Biochemist: The target is a STAS/SEC14 domain-containing protein from Shewanella: MIRLKPGFDHDTIALEASGMIEADDYSRVLIPALEQALKDHASVRIWYEIADGCRGVSLLSLWQDVLLGLFHLDDFRRIAILTNRPAFRRMGELIGLFMPCPVCVFSLDEVQIAKIWLCQSR

The starting nanobody, numbered sequentially along its chain, is: EVQLVESGGGLVQPGGSLTLSCAASGFTVSSVINAWYRQAPGKKRELVAFILRGGRTNYMDSVKGRFTISRDNAKNSVYLQMNSLRAEDTAVYYCAALDVEDLTISWGQGTLVTVSS

Co-folded model of the target and the binder:
């Protein structure tokens, strides 16, 4: 299940991934939110929080097939990924090598620092 | 066993063109994400262009419209066509391959491109 998180600025798409993630979670939640935000903003910030018990997540597939498959590199201003899992940290680091915008991975106990980082201009 | 070998670098005048080649062995270029990076003297290595497994291409703003990345599966090779070259394009160019299944990135040794009058 993917849920939009409240408490972020209007140019930010904040997601929490928990339980089993299926392709429909992205098509029903993430894609409509991105489309709406890009009508109002030249680029968006992304907060992607992955709960410890979450399964079915593929960050590289999300990036390759959804973000780059349906949107453009210039649509993204900053990407924060929050996870305690080493494999997702490695995936986030690899994605950062291919993005013109800053991409940073944080632990789930680093929410305050991650929010400050995500709200930086640029 | 995994190898990427760049070639085609050289000296070229501003406004000129050059084609870089990257021959891959130990894996199939269509099974990975392929990229070109460059490193100018005294600068950090920077992304230039990449091509996804499905063939979609992506470019940094500094090269968009001038450079073209492509892949030839029959020759197991990746190319970078560079047109309208500028002095700022002078760098060592590196081929890279990201294997999305084992989360590794492999690098070539680089090929020097010098754009000078």
């Amino acid at each position: 299940m993917i849920r939009l998180k409240p408490g972020f600025d209007h140019d930010t798409i904040a997601l929490e991934a928990s339980g089993m993630i299926e392709a429909d979670d992205y098509s029903r939640v993430l894609i409509p939110a991105l489309e709406q935000a890009l009508k109002d903003h030249a680029s968006v910030r992304i907060w992607y929080e992955i709960a410890d018990g979450c399964r079915g997540v593929s960050l590289l597939s999300l990036w390759q097939d959804v973000l780059l498959g349906l949107f453009h590199l210039d649509d993204f201003r900053r990407i924060a990924i929050l996870t305690n899992r080493p494999a997702f940290r490695r995936m986030g680091e690899l994605i950062g090598l291919f993005m013109p915008c800053p991409v940073c991975v944080f632990s789930l106990d680093e929410v305050q620092i991650a929010k400050i980082w995500l709200c930086q201009s640029r | 066993e995994v190898q990427l070998v760049e070639s085609g670098g050289g000296l070229v005048q501003p406004g000129g063109s050059l084609t870089l080649s990257c021959a891959a062995s130990g894996f199939t270029v269509s099974s990975v994400i392929n990229a070109w990076y460059r490193q100018a003297p005294g600068k950090k290595r920077e992304l230039v262009a990449f091509i996804l497994r499905g063939g979609r291409t992506n470019y940094m703003d500094s090269v968009k419209g001038r450079f073209t990345i492509s892949r030839d599966n029959a020759k197991n090779s990746v190319y970078l066509q560079m047109n309208s070259l500028r002095a700022e394009d002078t760098a060592v160019y590196y081929c890279a391959a990201l294997d999305v299944e084992d989360l590794t990135i492999s690098w070539g040794q680089g090929t020097l491109v010098t754009v000078s009058s």

Structural biologist: All the structures and outcomes here come from computational predictions of the interface, not from measurements.

Biochemist: What does L103F, in the binder's CDR3, do?

Structural biologist: It is predicted to be harmful. Leu103 lies against the target's Arg90, Met91 and Leu94, and its backbone hydrogen-bonds to Arg90. With phenylalanine, the complex cannot be modelled reliably. The rigid ring may be too bulky beside that helix, and the starting design stands.

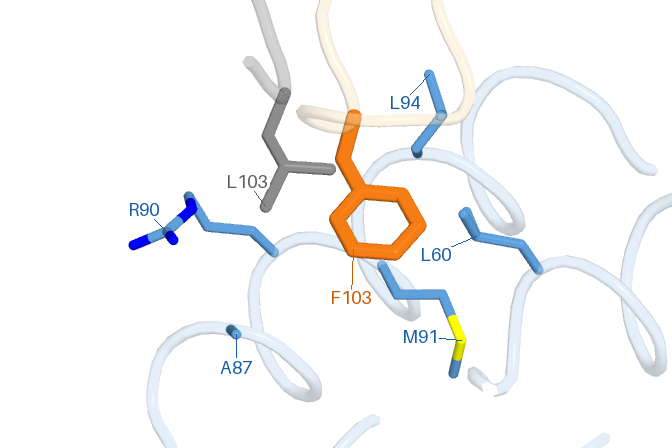
L103F is shown near target Arg90, Met91 and Leu94, with the old side chain gray, the new one orange and target residues blue. Here and below, any dashes link polar atoms that lie close in one sampled model; the discussion ignores those that don't recur across predictions.

Biochemist: And L98Y, in the same loop?

Structural biologist: That comes out far behind in the prediction. The binder's Leu98 rests on target Leu94 and Phe98, whereas the tyrosine design has no dependable placement. A larger side chain with a polar tip probably suits this greasy patch poorly.

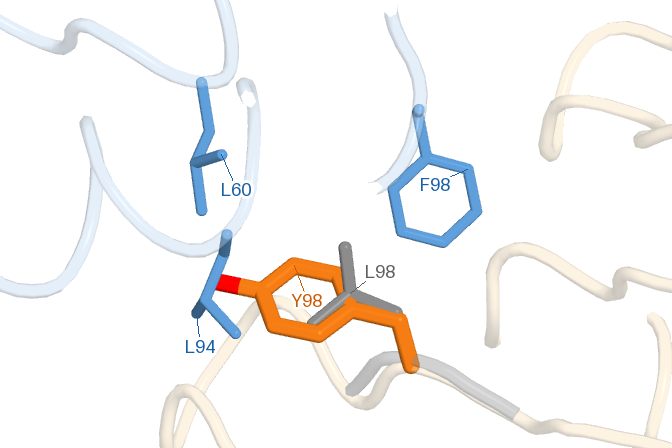
L98Y is laid onto the earlier design's pose, beside target Leu60, Leu94 and Phe98.

Biochemist: What about I105L, further along CDR3?

Structural biologist: It is expected to help, and this becomes the best design so far. Ile105 contacts the target's Phe98, while leucine leans on target Leu94 instead. Moving the branch one carbon outward may let an equally hydrophobic side chain meet the helix more comfortably.

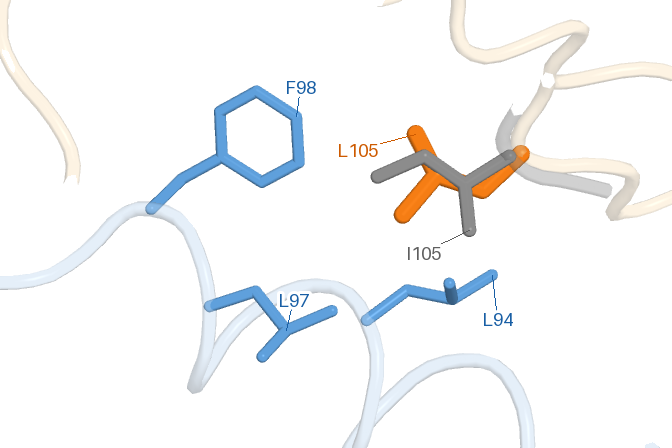
I105L appears with target Leu94, Leu97 and Phe98.

Biochemist: Building on that, how does L105G fare?

Structural biologist: It falls behind in the prediction, so Leu105 stays. Glycine has no side chain to lay against target Leu94, and the binder's position becomes uncertain. Lost packing or a floppier loop could be responsible.

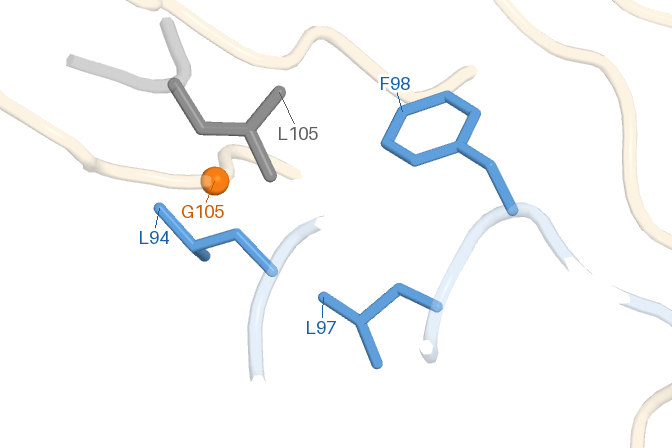
Target Leu94, Leu97 and Phe98 are drawn around L105G.

Biochemist: What happens with F50N, in CDR2?

Structural biologist: It is predicted to be very harmful. Phe50 nestles among the target's Trp63, Leu68, Leu73 and Phe98. Small, polar asparagine is presumably a poor partner for that hydrophobic cluster, and no convincing arrangement of the complex emerges.

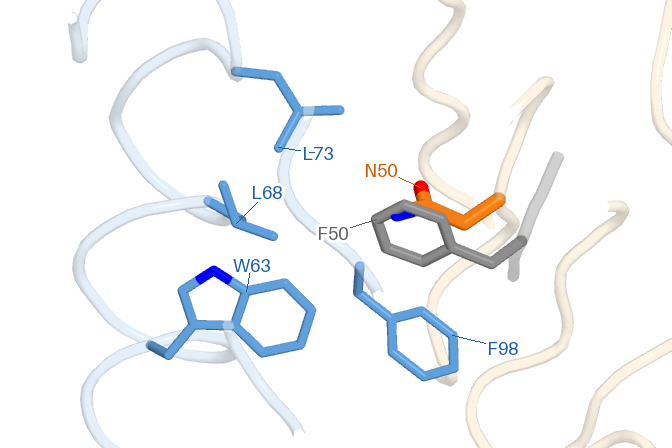
F50N is shown among target Trp63, Leu68, Leu73 and Phe98.

Biochemist: And R53Q, also in CDR2?

Structural biologist: This design comes out ahead in the prediction, and Gln53 is carried forward. Arginine only grazes the target's Gln64, but glutamine hydrogen-bonds to it. Amides can both donate and accept hydrogen bonds, and this pairing seems to outweigh the binder's Leu52 losing its contact with Gln64.

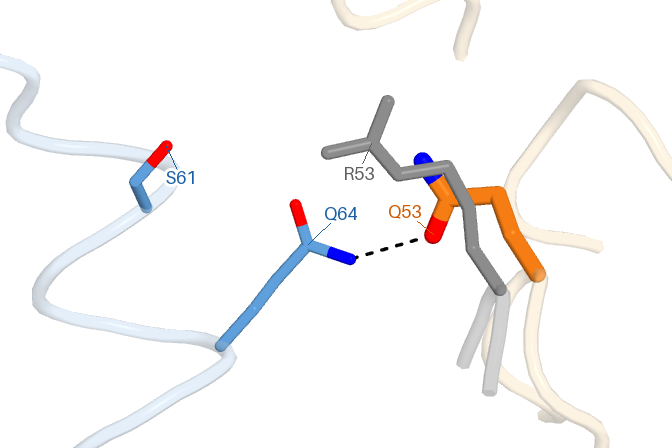
R53Q appears beside target Ser61 and Gln64.

Biochemist: Back in CDR3, what does L103V do?

Structural biologist: It is expected to hurt badly. Valine keeps the backbone bond to target Arg90 and the packing against Arg90 and Met91, but trades target Leu94 for Leu60. Elsewhere, the binder's Ile33, Phe50 and Leu98 lose contact with target Phe98, Trp63 and Leu94, respectively. Branching so near the backbone may shift the way the whole binder sits.

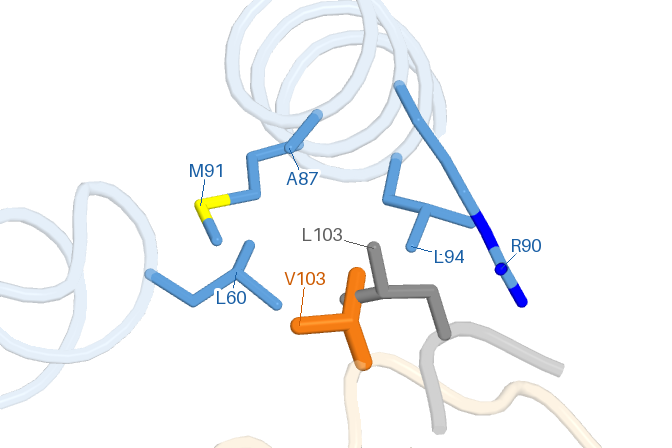
L103V is drawn with target Leu60, Arg90, Met91 and Leu94.

Biochemist: And L103S at the same position?

Structural biologist: It is predicted to be harmless but no improvement, so leucine stays. Serine gives up the side-chain packing and keeps the backbone bond to target Arg90. Meanwhile, the binder's Leu52 and Gln53 gain contacts with target Gln64, its Asp61 moves away from the like-charged target Asp74, and its Arg56 stops resting on target Gly69. These shifts may offset one another, or leucine's packing may simply be dispensable.

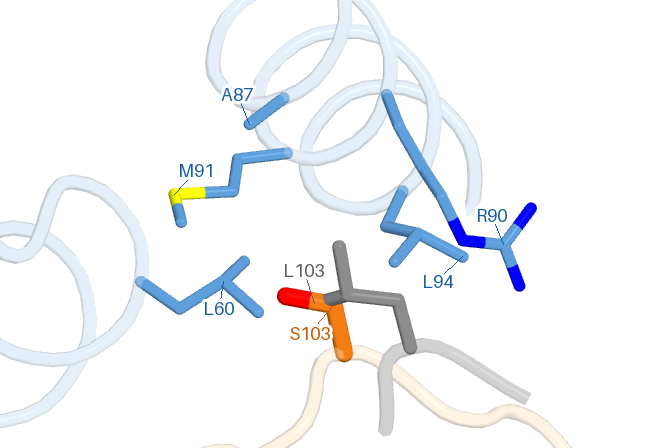
Target Arg90, Met91 and Leu94 are shown beside L103S.

Biochemist: How about L105V?

Structural biologist: That comes out behind in the prediction. In the best design so far, Leu105 only brushes target Arg90, Leu94, Leu97 and Phe98. The shorter valine no longer reaches Phe98, although the binder's Ala35 now meets that ring. Such faint contacts don't really explain the result.

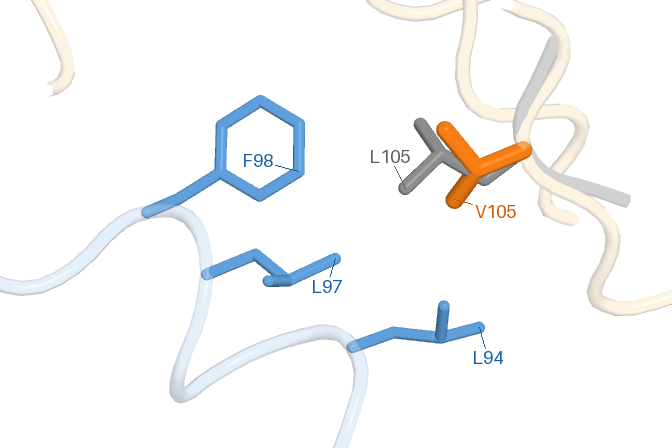
L105V is shown near target Leu94, Leu97 and Phe98.

Biochemist: What does R56H do in CDR2?

Structural biologist: It is expected to hurt. Arg56 hydrogen-bonds to the backbone of target Leu68 and Gly69 and lies against Gly69, while histidine merely skims Leu68. It probably lacks the reach to donate those bonds.

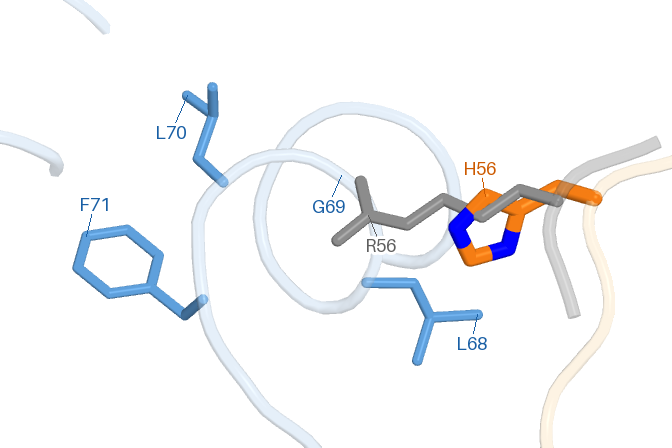
R56H appears with target Leu68, Gly69, Leu70 and Phe71.

Biochemist: And F50I?

Structural biologist: The prediction puts it far behind. Isoleucine still touches target Leu68 and Phe98 but loses Trp63 and Leu73. New contacts from the binder's Ala35, Leu47 and Asn58 don't make up the difference. Hydrophobicity alone seems insufficient, as though the cluster needs a broad aromatic ring to span it.

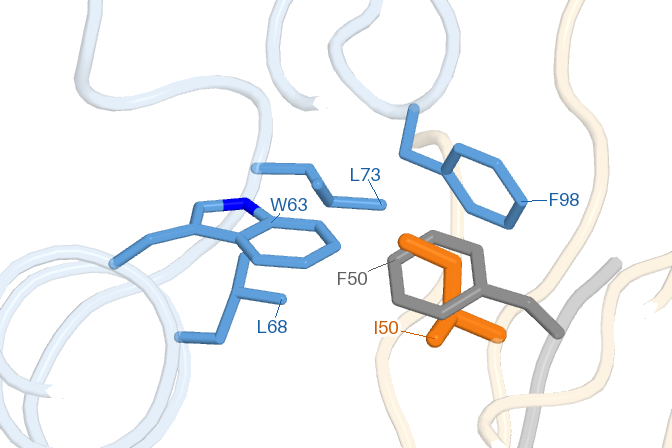
F50I is drawn among target Trp63, Leu68, Leu73 and Phe98.

Biochemist: What about N58Y, further along CDR2?

Structural biologist: It is predicted to be helpful, and Tyr58 joins the best design so far. Asparagine packs only against the target's Leu73. Tyrosine keeps that contact, adds packing against target Leu68 and hydrogen-bonds to its backbone. A ring tipped with a hydroxyl plausibly suits a spot where leucines lie beside an available backbone group.

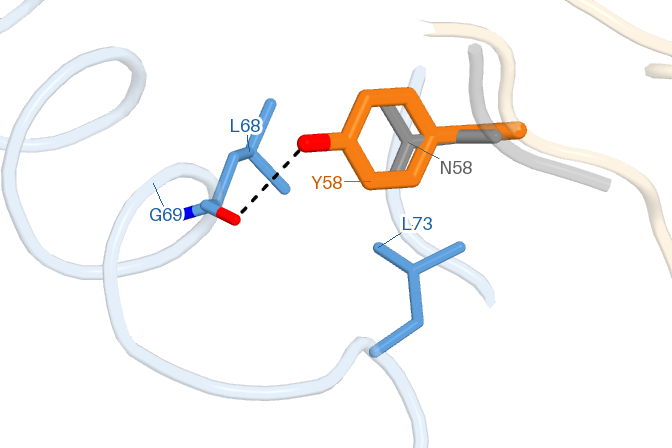
N58Y is shown beside target Leu68, Gly69 and Leu73.

Biochemist: With that in place, how does R56K fare?

Structural biologist: It comes out about level in the prediction, and arginine is retained. Arg56 now bonds to the target backbone at Gly69, and lysine does so at Leu68. Either long, positively charged donor appears to serve.

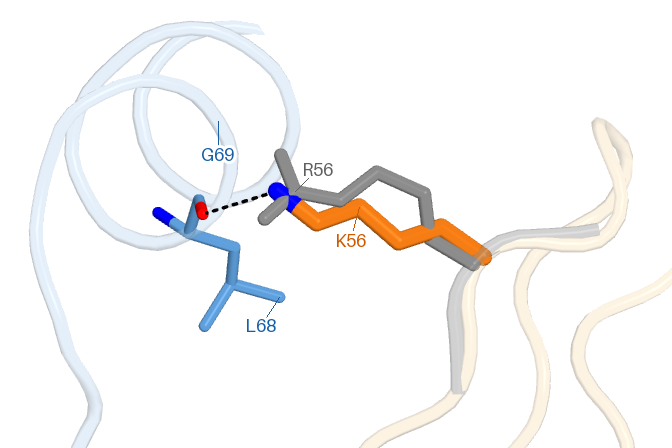
Target Leu68 and Gly69 are drawn with R56K.

Biochemist: What does I33Y do in CDR1?

Structural biologist: It is expected to hurt a great deal. Ile33 fits against target Trp63, Gln64 and Phe98. Tyrosine keeps both aromatic partners, reaches target Leu60 and hydrogen-bonds to Gln64, but the binder's Arg56 loses its bond to target Gly69. The larger ring might displace the binder, though the contacts alone don't account for so large a setback.

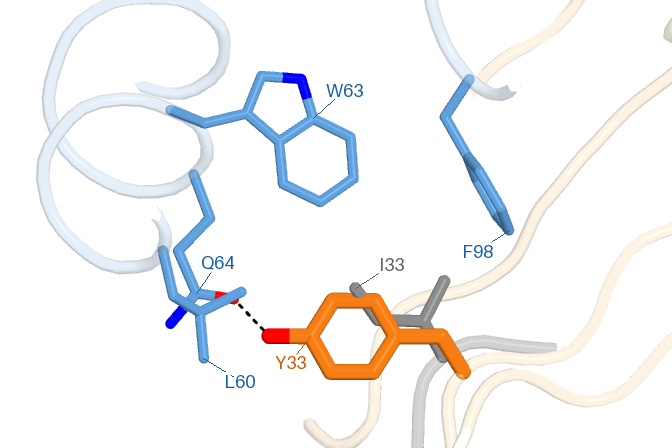
I33Y appears among target Leu60, Trp63, Gln64 and Phe98.

Biochemist: And the mutation Y58A?

Structural biologist: That is predicted to be very harmful. Alanine still meets target Leu73 but loses both the packing and the hydrogen bond with Leu68. The binder's Phe50 also parts from target Trp63, suggesting that tyrosine helps seat the neighbouring ring.

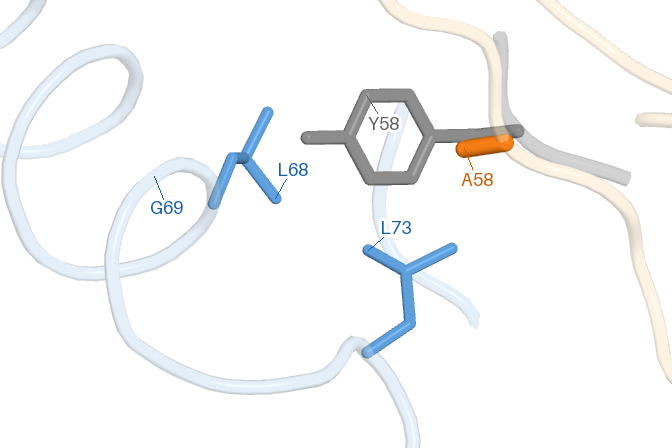
Y58A is shown with target Leu68, Gly69 and Leu73.

Biochemist: How about L52Y, in CDR2?

Structural biologist: It lands far behind in the prediction. Leu52 sits against the target's Leu68, and with tyrosine the model settles on no trustworthy complex. There may be too little room for a ring here.

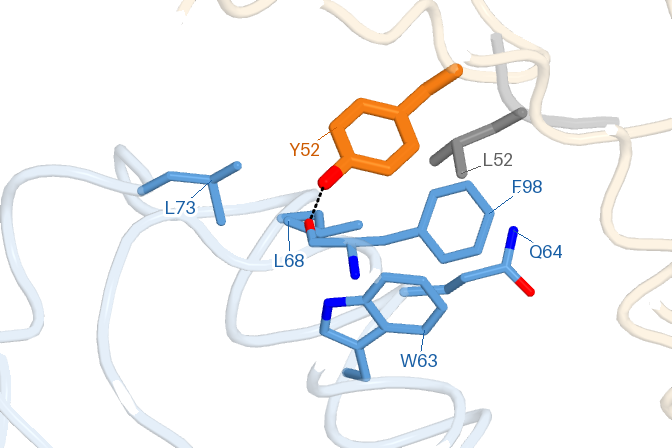
L52Y is drawn near target Trp63, Gln64 and Leu68.

Biochemist: What happens with F50A?

Structural biologist: It is expected to hurt severely. In the best design so far, Phe50 bridges target Trp63, Leu68 and Phe98, while the alanine design cannot be placed with confidence. A lone methyl group probably leaves a hollow in that cluster.

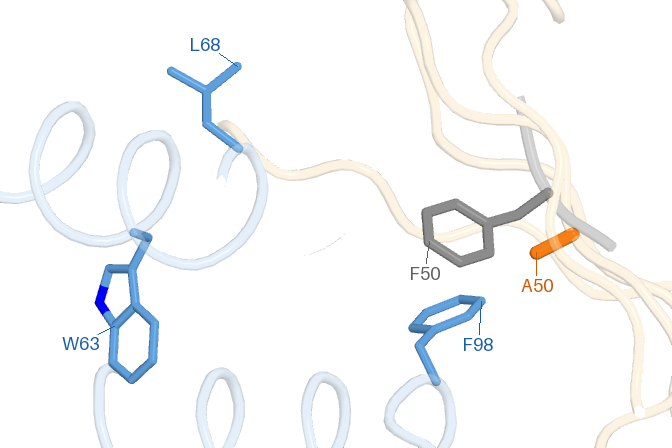
F50A appears beside target Trp63, Leu68 and Phe98.

Biochemist: Which design is best overall?

Structural biologist: The one combining I105L, R53Q and N58Y, which comes out far ahead of the start in the prediction and has a confidently modelled interface: EVQLVESGGGLVQPGGSLTLSCAASGFTVSSVINAWYRQAPGKKRELVAFILQGGRTYYMDSVKGRFTISRDNAKNSVYLQMNSLRAEDTAVYYCAALDVEDLTLSWGQGTLVTVSS

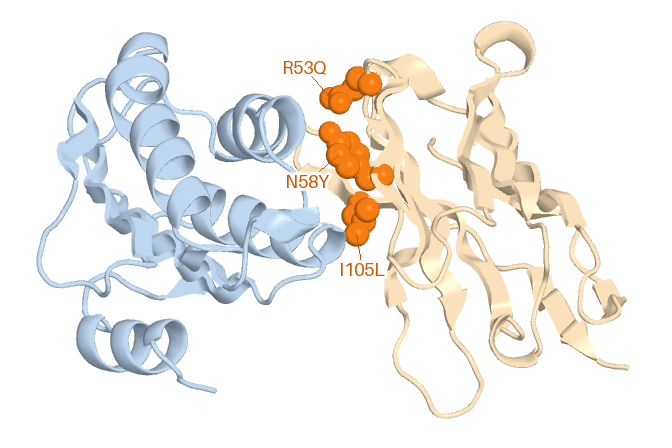
The whole final complex is shown with the target pale blue, the binder pale orange and the side chains that differ from the start as orange spheres.

Biochemist: So what does this target want from a binder?

Structural biologist: The predictions favor well-fitted hydrophobic cover for the target's Trp63, Leu68, Leu73, Leu94 and Phe98. On the binder, that means aromatic rings at Phe50 and Tyr58, with medium-sized aliphatic side chains at Ile33, Leu52 and Leu98. At 105, leucine is preferred to isoleucine, valine or glycine.

Around that core, they favor hydrogen bonds: from the binder's Gln53 to target Gln64, and from its Tyr58 and an arginine or lysine at 56 to the target backbone around Leu68 and Gly69. Binder position 103 bonds to target Arg90 through its backbone and accepts leucine or serine.

They argue against shrinking the binder's rings at 50 or 58, placing tyrosine at 33, 52 or 98, using histidine at 56, or putting valine or phenylalanine at 103.